# Shaping an antibody Fv against a PTS EIIB domain

A cysteine at the end of a strand, leading into a short glycine–threonine loop, is the landmark of this site. The target is a PTS EIIB type-2 domain-containing protein from Bacillota, and the sequence used may be just one domain of it. Nothing here rests on binding measurements; every structure and every outcome was predicted.

Target sequence: MAQKRILCACGTGIATSTVVANKVRQLCKDNGIDATVDTCKVTEAAQRAVAIKADLIVGSTQVPGDTKGIPIVIGMAFLSGLKLPETKEKILEILKK

Starting Fv: VH: QVQLQESGAELVRPGASVKLSCKASGYTFTSDIINWVKQRPGQGLEWIGNIILIYDEINYNQKFKDKATLTVDKSSNTAYIQLSSPTSEDSAVYYCTRLHEAFMYWGQGTTLTVSA VL: DIQLTQSPALMSASPGEKVTMTCSASSSIEVLRWYQQKPRSSPKPWIYLTSYLTSGVPARFSGSGSGTSYSLTISSMEAEDAATYYCQQNYRLPPTFGGGTKLELK

This is the structural model for those sequences.
Amino acid sequence: MAQKRILCACGTGIATSTVVANKVRQLCKDNGIDATVDTCKVTEAAQRAVAIKADLIVGSTQVPGDTKGIPIVIGMAFLSGLKLPETKEKILEILKK
Amino acid sequence: QVQLQESGAELVRPGASVKLSCKASGYTFTSDIINWVKQRPGQGLEWIGNIILIYDEINYNQKFKDKATLTVDKSSNTAYIQLSSPTSEDSAVYYCTRLHEAFMYWGQGTTLTVSA
Amino acid sequence: DIQLTQSPALMSASPGEKVTMTCSASSSIEVLRWYQQKPRSSPKPWIYLTSYLTSGVPARFSGSGSGTSYSLTISSMEAEDAATYYCQQNYRLPPTFGGGTKLELK
Repeated sequence: MAQKRILCACGTGIATSTVVANKVRQLCKDNGIDATVDTCKVTEAAQRAVAIKADLIVGSTQVPGDTKGIPIVIGMAFLSGLKLPETKEKILEILKK
Repeated sequence: QVQLQESGAELVRPGASVKLSCKASGYTFTSDIINWVKQRPGQGLEWIGNIILIYDEINYNQKFKDKATLTVDKSSNTAYIQLSSPTSEDSAVYYCTRLHEAFMYWGQGTTLTVSA
Repeated sequence: DIQLTQSPALMSASPGEKVTMTCSASSSIEVLRWYQQKPRSSPKPWIYLTSYLTSGVPARFSGSGSGTSYSLTISSMEAEDAATYYCQQNYRLPPTFGGGTKLELK
């Protein structure tokens, strides 16, 4: 499988974005997915995702703007714990297509 | 700066429906998880249900699905819990909580007393 | 439903003592939350994602655990730490709370 590019977008806090990105990196590692994970603010996510040709955006909140068909998963679960298994399954389904 | 203001204490007769409110200030909520939690005197905490705003999804604890109805008024940043057919077992403090990303906020609690 | 069992239900500690309390889950979870509650007050978020301290929580607190076994530790008891501590899982619906550990100053 080709290397995947994942963009984690958070609305607040440096620690928040680092936590989500680290969780996503570990998920990919545990499932044999070769991925790069970058972070940005949610307000920049659509433009940056298009520019880097991201395979997935993981937003801790709603992601504004036109992502040009790039998939978005709401990764609130990585911070809340709520529905964490379901969120991981969505991410893996997208990345394994 | 986020503050949650719950409605004031209520004394109701058995069977009289009651609606408690929880108003947020300090930001416009768009992707919060809004929870309601019950605590009876000298006892622990029970999760009643939540509204996951980004998905327009409501989840109930099975124990409360015939007791509680959760709603939200986005224009006023206010969440509500309506309790049907209250009994003395419904006498408790009811907390609203809001989870925004990693940040959890608790209201001050509303004491509900259901008269005998 | 995932049941959380907190141990002990009641404990006391003198100033300066190390305090450890536990929260056991009936099935494996990945993350846990802790709350501190004092009388006549709402629960205060204390620890999230198993080990991250909420803003304003003293550094003497720590959280750890994985799977079904989690703990909260106070490295050196202070008088203000006397409270009831609750654990909570959000991993699976319905979210559930432990029964609490009441920590008293000795």

Numbering runs sequentially along each chain, not by an antibody scheme. Binder residues are marked HC (heavy chain) or LC (light chain), and unmarked residues belong to the target.

In the starting model, HC E101 reached toward the loop following C10, while both chains met the stretch from M76 to K88. Each mutant was built on the current lead and compared with it.

## 1. HC E57L/H100Y and LC R33K

Predicted binding was far weaker. HC E57 in CDR-H2 had formed a salt bridge with K83, LC R33 in CDR-L1 had hydrogen-bonded to the L79 backbone, and HC H100 in CDR-H3 had grazed T61. Leucine cannot pair with a charge, and lysine has less reach than arginine, but the mutant could not be placed reliably enough to check either explanation.

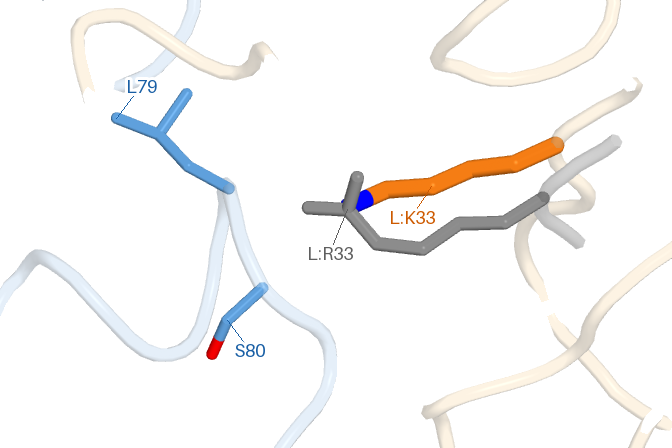
LC R33K is shown near target L79 and S80, with the old side chain gray, the new one orange and target residues blue. In every panel, a dashed line is a polar contact in that particular model; the text counts only contacts that most of the models share.

## 2. HC I33H/Y55D/F103L

This mutant scored far below the starting design. HC I33 in CDR-H1 had rested against M76 and L82, HC Y55 in CDR-H2 against I74, and HC F103 in CDR-H3 against T12. Histidine and aspartate plausibly suited those greasy partners poorly, although no dependable binding mode emerged.

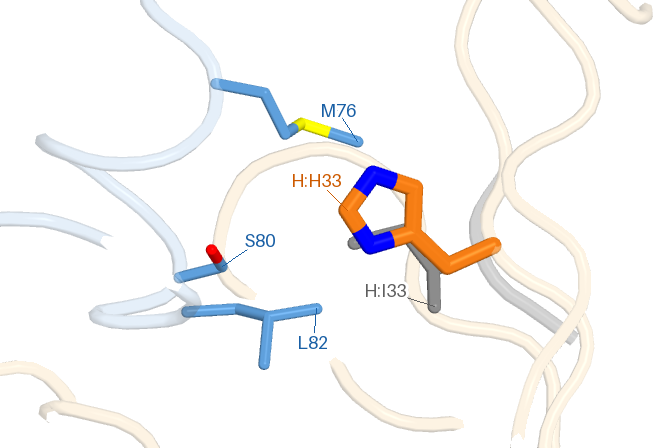
HC I33H is shown with target M76, S80 and L82.

## 3. HC N50D/Y55F and LC L49D

These replacements were predicted to be very harmful. HC N50 in CDR-H2 had brushed L82, and LC L49 in CDR-L2 had leaned on L79, so both aspartates put charge beside a leucine. That seems a likelier problem than removing the hydroxyl of HC Y55 near I74, but the complex was too uncertain to tell.

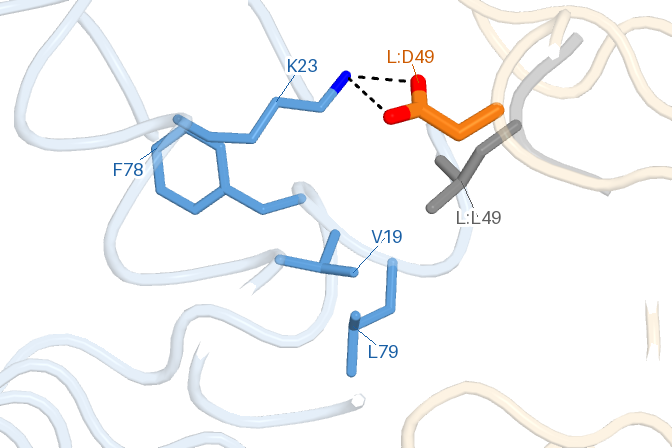
LC L49D is shown with target V19, K23, F78 and L79.

## 4. HC N50W and LC Y48W/P95S

Computed binding went up. HC W50 settled against L82, which the asparagine had only skimmed. LC W48, in the framework, reached L79, whereas the tyrosine had made no lasting contact. LC S95 in CDR-L3 gave up the proline's faint touch on L82.

HC E101 gained contact with G11, while HC S31 left T61, HC A102 left L79, and LC R33 lost its hydrogen bond. Covering target leucines with large rings may have outweighed those losses. All three replacements were carried forward as the current lead.

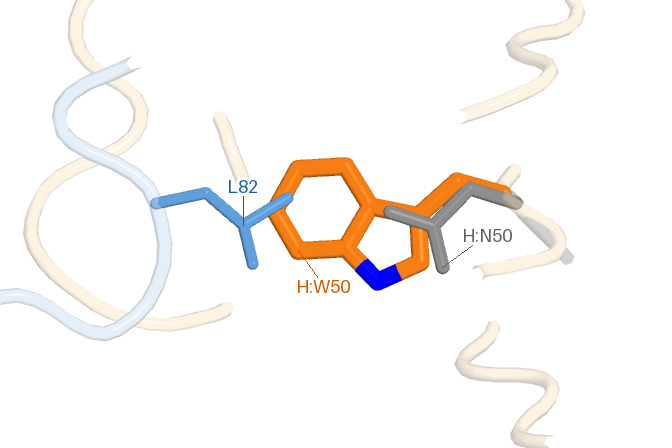
HC N50W is shown beside target L82.

## 5. HC I52L/Y55K/F103L

The combination was predicted to destabilize the complex. HC I52 in CDR-H2 had touched L82, HC Y55 had touched I74 and HC F103 had touched T12, and none of the new side chains held a contact. HC W50 and HC I54 also lost nonpolar partners, and the HC E57–K83 salt bridge broke. New backbone hydrogen bonds, from LC R33 to S80 and LC N90 to K83, apparently did not compensate.

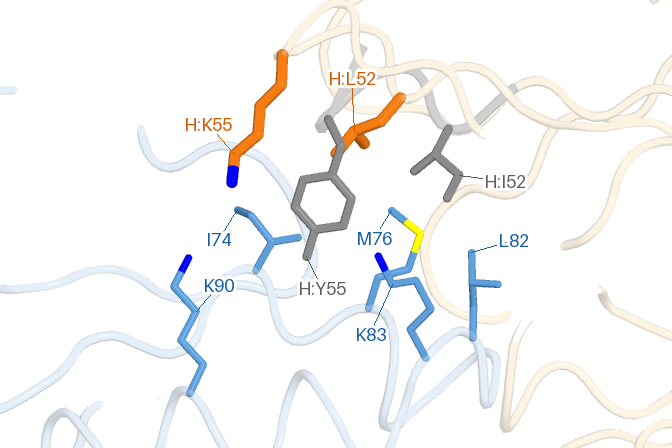
HC Y55K/I52L is shown with target I74, M76, L82, K83 and K90.

## 6. HC I33M/W50N/H100L

Predicted binding was stronger. HC M33 kept L82 but let go of M76, the restored HC N50 only skirted L82, and HC L100 lost the histidine's marginal contact with T12. The gains lay elsewhere: HC E101 reached C10, LC R33 recovered its bond to the L79 backbone, and LC L93 met L82.

The Fv may have seated itself better, though no single replacement can be credited. Tryptophan at HC 50 was evidently dispensable in this setting. This mutant became the current lead.

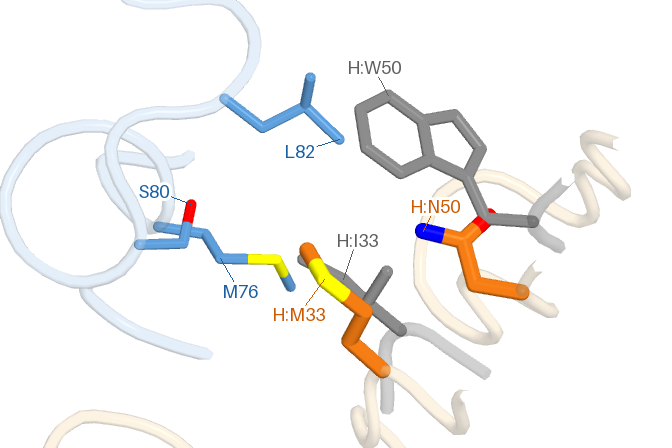
HC I33M/W50N is shown with target M76, S80 and L82.

## 7. HC L99F/L100N and LC R33Y

Computed binding dropped sharply. HC F99 in CDR-H3 added M76 and L79 to the leucine's contact with S80, and LC Y33 hydrogen-bonded to the backbone of S80 as well as L79. HC 100 stayed clear of the target. These richer contacts do not explain the result, although HC E101 slipped off C10, perhaps displaced by the added bulk.

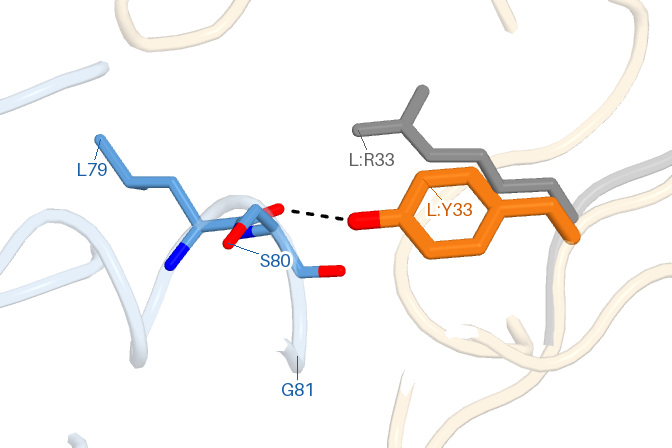
LC R33Y is shown with target L79, S80 and G81.

## 8. HC Y55T/E57Y and LC E30R

The mutant scored well below the current lead. HC Y55 had by now lain against K83, HC E57 had paired with that lysine, and LC E30 in CDR-L1 had paired with K88 while touching L84. Both acids were removed, and one became a positive charge. That probably cost electrostatic complementarity, but no trustworthy placement was obtained.

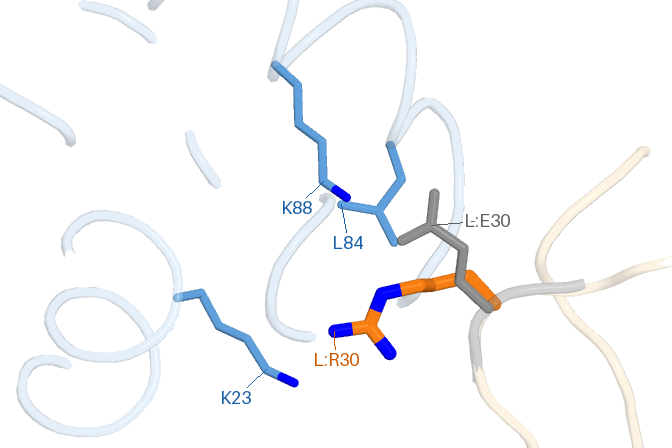
LC E30R, with the mutant overlaid on the earlier design's pose, is shown with target K23, L84 and K88.

## 9. HC M33I and LC R33Y/W48Y

Predicted binding was much weaker. HC I33 regained M76 alongside L82, and LC Y33 preserved the bond to the L79 backbone. However, LC Y48 did not hold V19 and L79 as the tryptophan had, and HC E101 lost T16. The smaller ring may have left that hydrophobic patch exposed, though losing the arginine could matter as much.

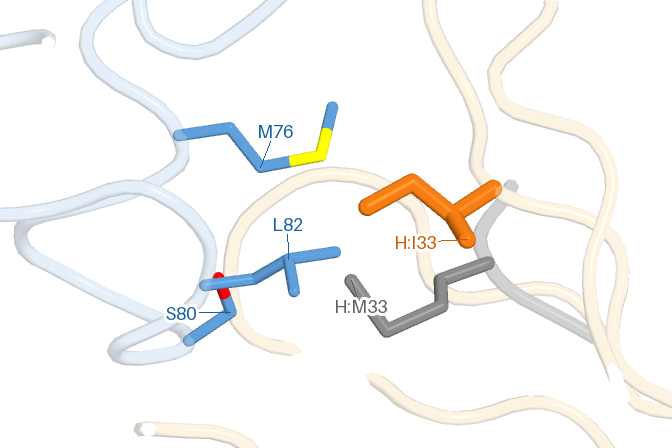
HC M33I is shown with target M76, S80 and L82.

## 10. HC E57R/F103M and LC Y91F

This set was predicted to destabilize the complex severely. HC R57 lost the salt bridge and would be expected to repel K83, and HC M103 lost the ring's contact with T12. HC Y55 also left K83, and LC W48 left L79. LC F91 in CDR-L3 still lay against P85, so the heavy-chain replacements are the likelier cause.

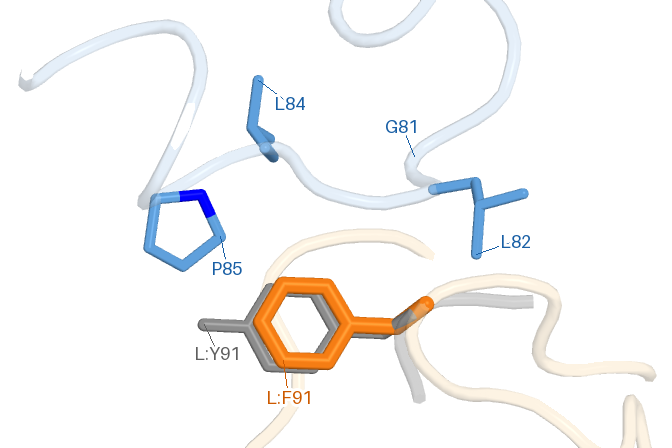
LC Y91F is shown with target G81, L82, L84 and P85.

## 11. HC S31K/L99Y and LC L93F

Computed binding fell a long way. HC K31 in CDR-H1 traded the serine's hydrogen bond to T61 for contact with Q62. HC Y99 still met S80, and LC F93 in CDR-L3 still met L82, so the larger rings found no new partners. LC N90 gained contacts, but HC I52 lost M76 and HC E101 lost T16, suggesting that the heavy chain fitted less snugly.

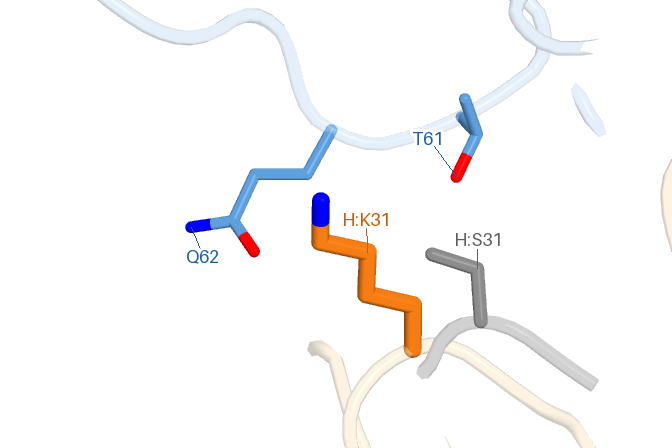
HC S31K is shown with target T61 and Q62.

## 12. HC M33L/L99Y and LC L93Y

These replacements were predicted to be harmful. HC L33 touched M76 as well as L82, while the tyrosines simply inherited the leucines' partners, S80 for HC 99 and L82 for LC 93. HC E101 lost C10. As with the earlier aromatics at HC 99, extra bulk may have disturbed the nearby glutamate.

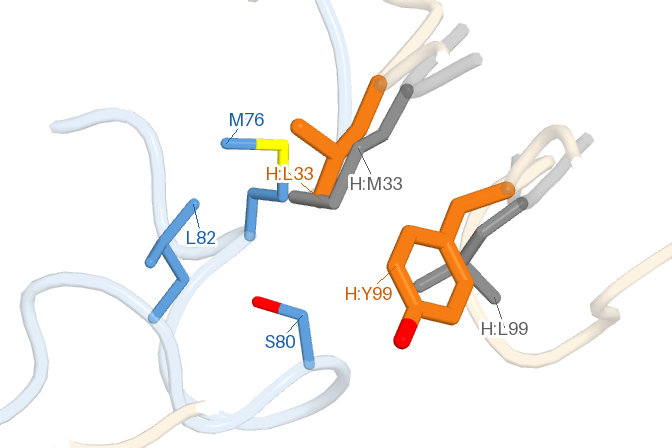
HC M33L/L99Y is shown with target M76, S80 and L82.

## 13. HC Y55F and LC E30S/L49V

The mutant scored far below the current lead. HC F55 kept K83 and added M76, and LC V49 still touched L79, although LC W48 no longer did. LC S30 merely brushed K23, G81 and L84. A short, neutral serine cannot reproduce the glutamate's salt bridge to K88, which was plausibly the main cost.

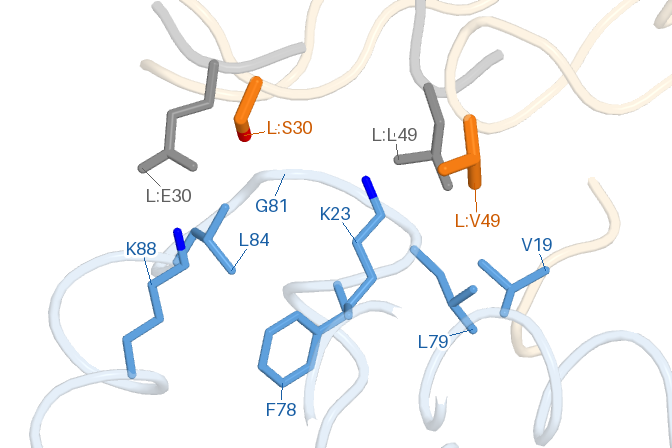
LC L49V/E30S is shown with target V19, K23, F78, L79, G81, L84 and K88.

## 14. HC Y55W/E101Y and LC V31T

Predicted binding weakened greatly. HC W55 stayed against K83, and LC T31 in CDR-L1 grazed G81 as the valine had. HC Y101 occupied the glutamate's place by C10 but lost its hydrogen bonds to S60 and the G11 and T12 backbone. EIIB loops of this kind accommodate phosphate, so a carboxylate probably suits this one far better than an aromatic ring.

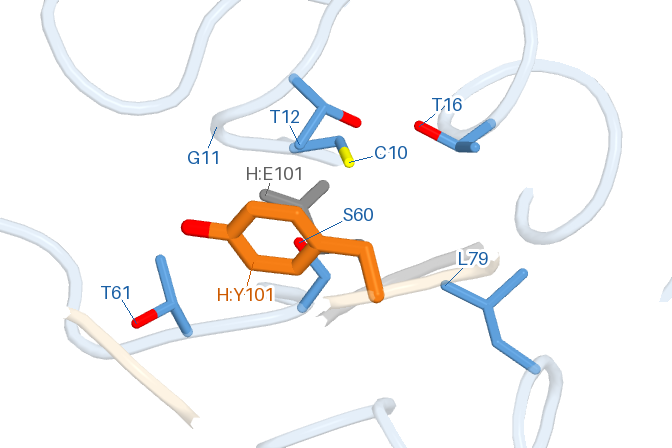
HC E101Y is shown with target C10, G11, T12, T16, S60, T61 and L79.

## 15. HC I54V and LC L32Y/R33Y

Computed binding went down steeply. HC V54 in CDR-H2 retained I74 but, being shorter than isoleucine, lost T61 and Q62. LC 32 in CDR-L1 stayed off the target either way. LC Y33 kept the L79 hydrogen bond and added contact with S80, so any penalty for replacing the arginine was not apparent from its contacts.

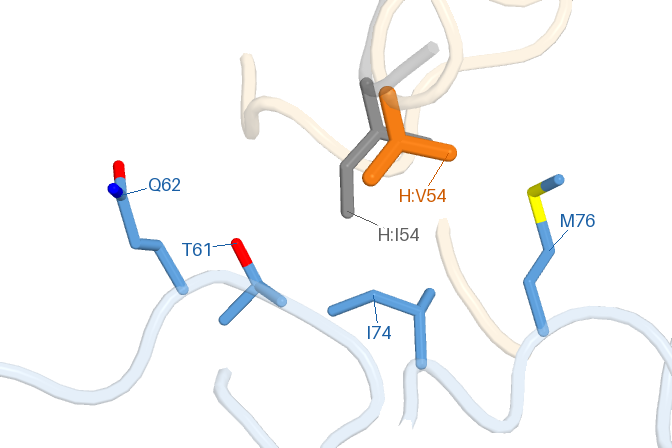
HC I54V is shown with target T61, Q62, I74 and M76.

## 16. HC S31A/L100G and LC N90T

This mutant scored below the current lead. HC A31 still touched T61 but had no hydroxyl to bond with it. LC T90 in CDR-L3 kept the main-chain bond to L82 and added a bond to the S80 backbone. HC 100 made no contact before or after, yet glycine may have loosened CDR-H3: HC E101 lost T16. HC I54 also left T61, and LC W48 left L79.

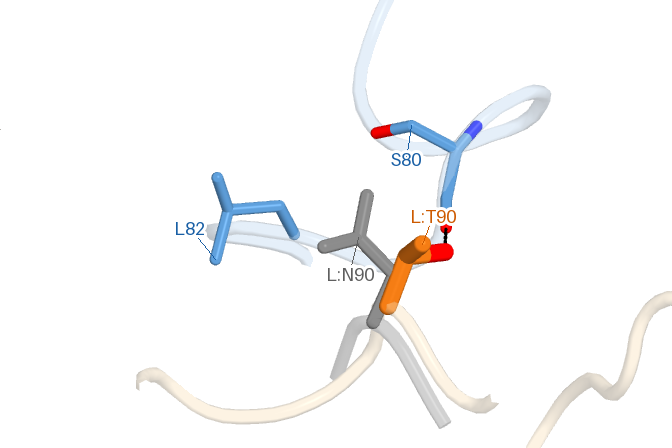
LC N90T is shown with target S80 and L82.

## 17. HC F103P and LC R33Y/W48Y

The replacements were predicted to be very harmful. HC P103 lost T12, while LC Y48 gave up L79 and scarcely reached V19. LC Y33 bonded to the backbone of both L79 and S80. Shrinking two large hydrophobic side chains probably cost more than that could return, and proline may also have strained CDR-H3.

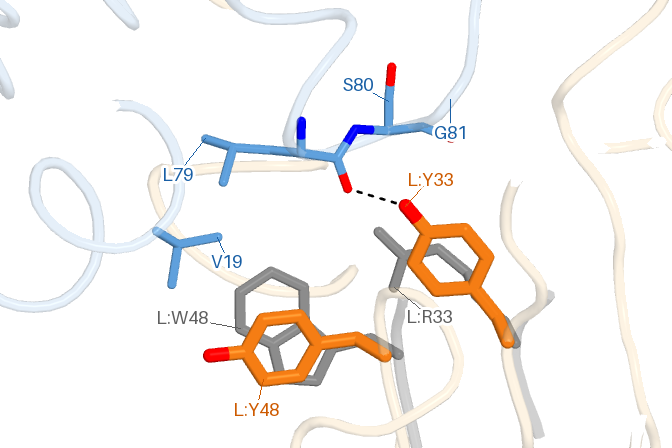
LC R33Y/W48Y is shown with target V19, L79, S80 and G81.

## What this target wants

The best design overall was mutant 6, which differed from the start by HC I33M/H100L and LC Y48W/P95S. Its predicted binding was far stronger than that of the starting Fv, and its interface was modelled with moderate confidence.

Final Fv: VH: QVQLQESGAELVRPGASVKLSCKASGYTFTSDMINWVKQRPGQGLEWIGNIILIYDEINYNQKFKDKATLTVDKSSNTAYIQLSSPTSEDSAVYYCTRLLEAFMYWGQGTTLTVSA VL: DIQLTQSPALMSASPGEKVTMTCSASSSIEVLRWYQQKPRSSPKPWIWLTSYLTSGVPARFSGSGSGTSYSLTISSMEAEDAATYYCQQNYRLPSTFGGGTKLELK

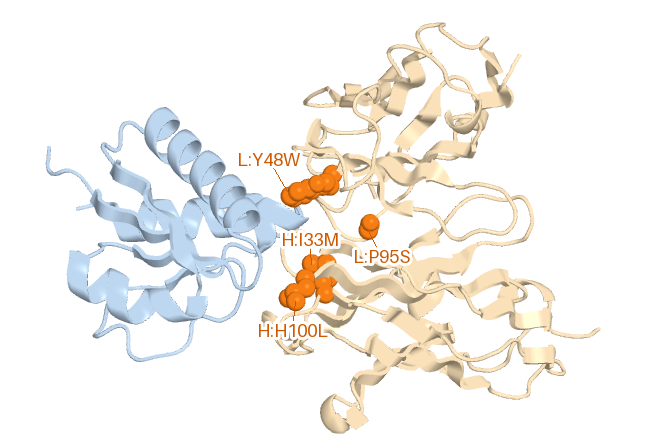
The final complex is shown with the target pale blue, the binder pale orange and side chains that differ from the start as orange spheres.

No replacement was tested alone, so preferences at individual positions remain inferences.

The predictions favor acids at three places: HC E101, hydrogen-bonded to G11, T12 and S60 beside C10; HC E57, paired with K83; and LC E30, paired with K88. Between them, they favor fitted hydrophobic cover. LC W48 and LC L49 covered L79, with the tryptophan also reaching V19; HC M33 and LC L93 covered L82; HC I54 spanned T61, Q62 and I74; and HC F103 rested on T12. For the polar groups, they favor a small hydroxyl at HC 31 facing T61 and arginine at LC 33 facing the L79 backbone.

The predictions argue against neutralizing or reversing the acids, placing aspartate beside the hydrophobic residues, enlarging HC L99 to an aromatic, or shrinking HC F103 and LC W48. Extra contacts alone were a poor guide: tyrosine at LC 33 often added them, yet every mutant carrying it scored far below the current lead.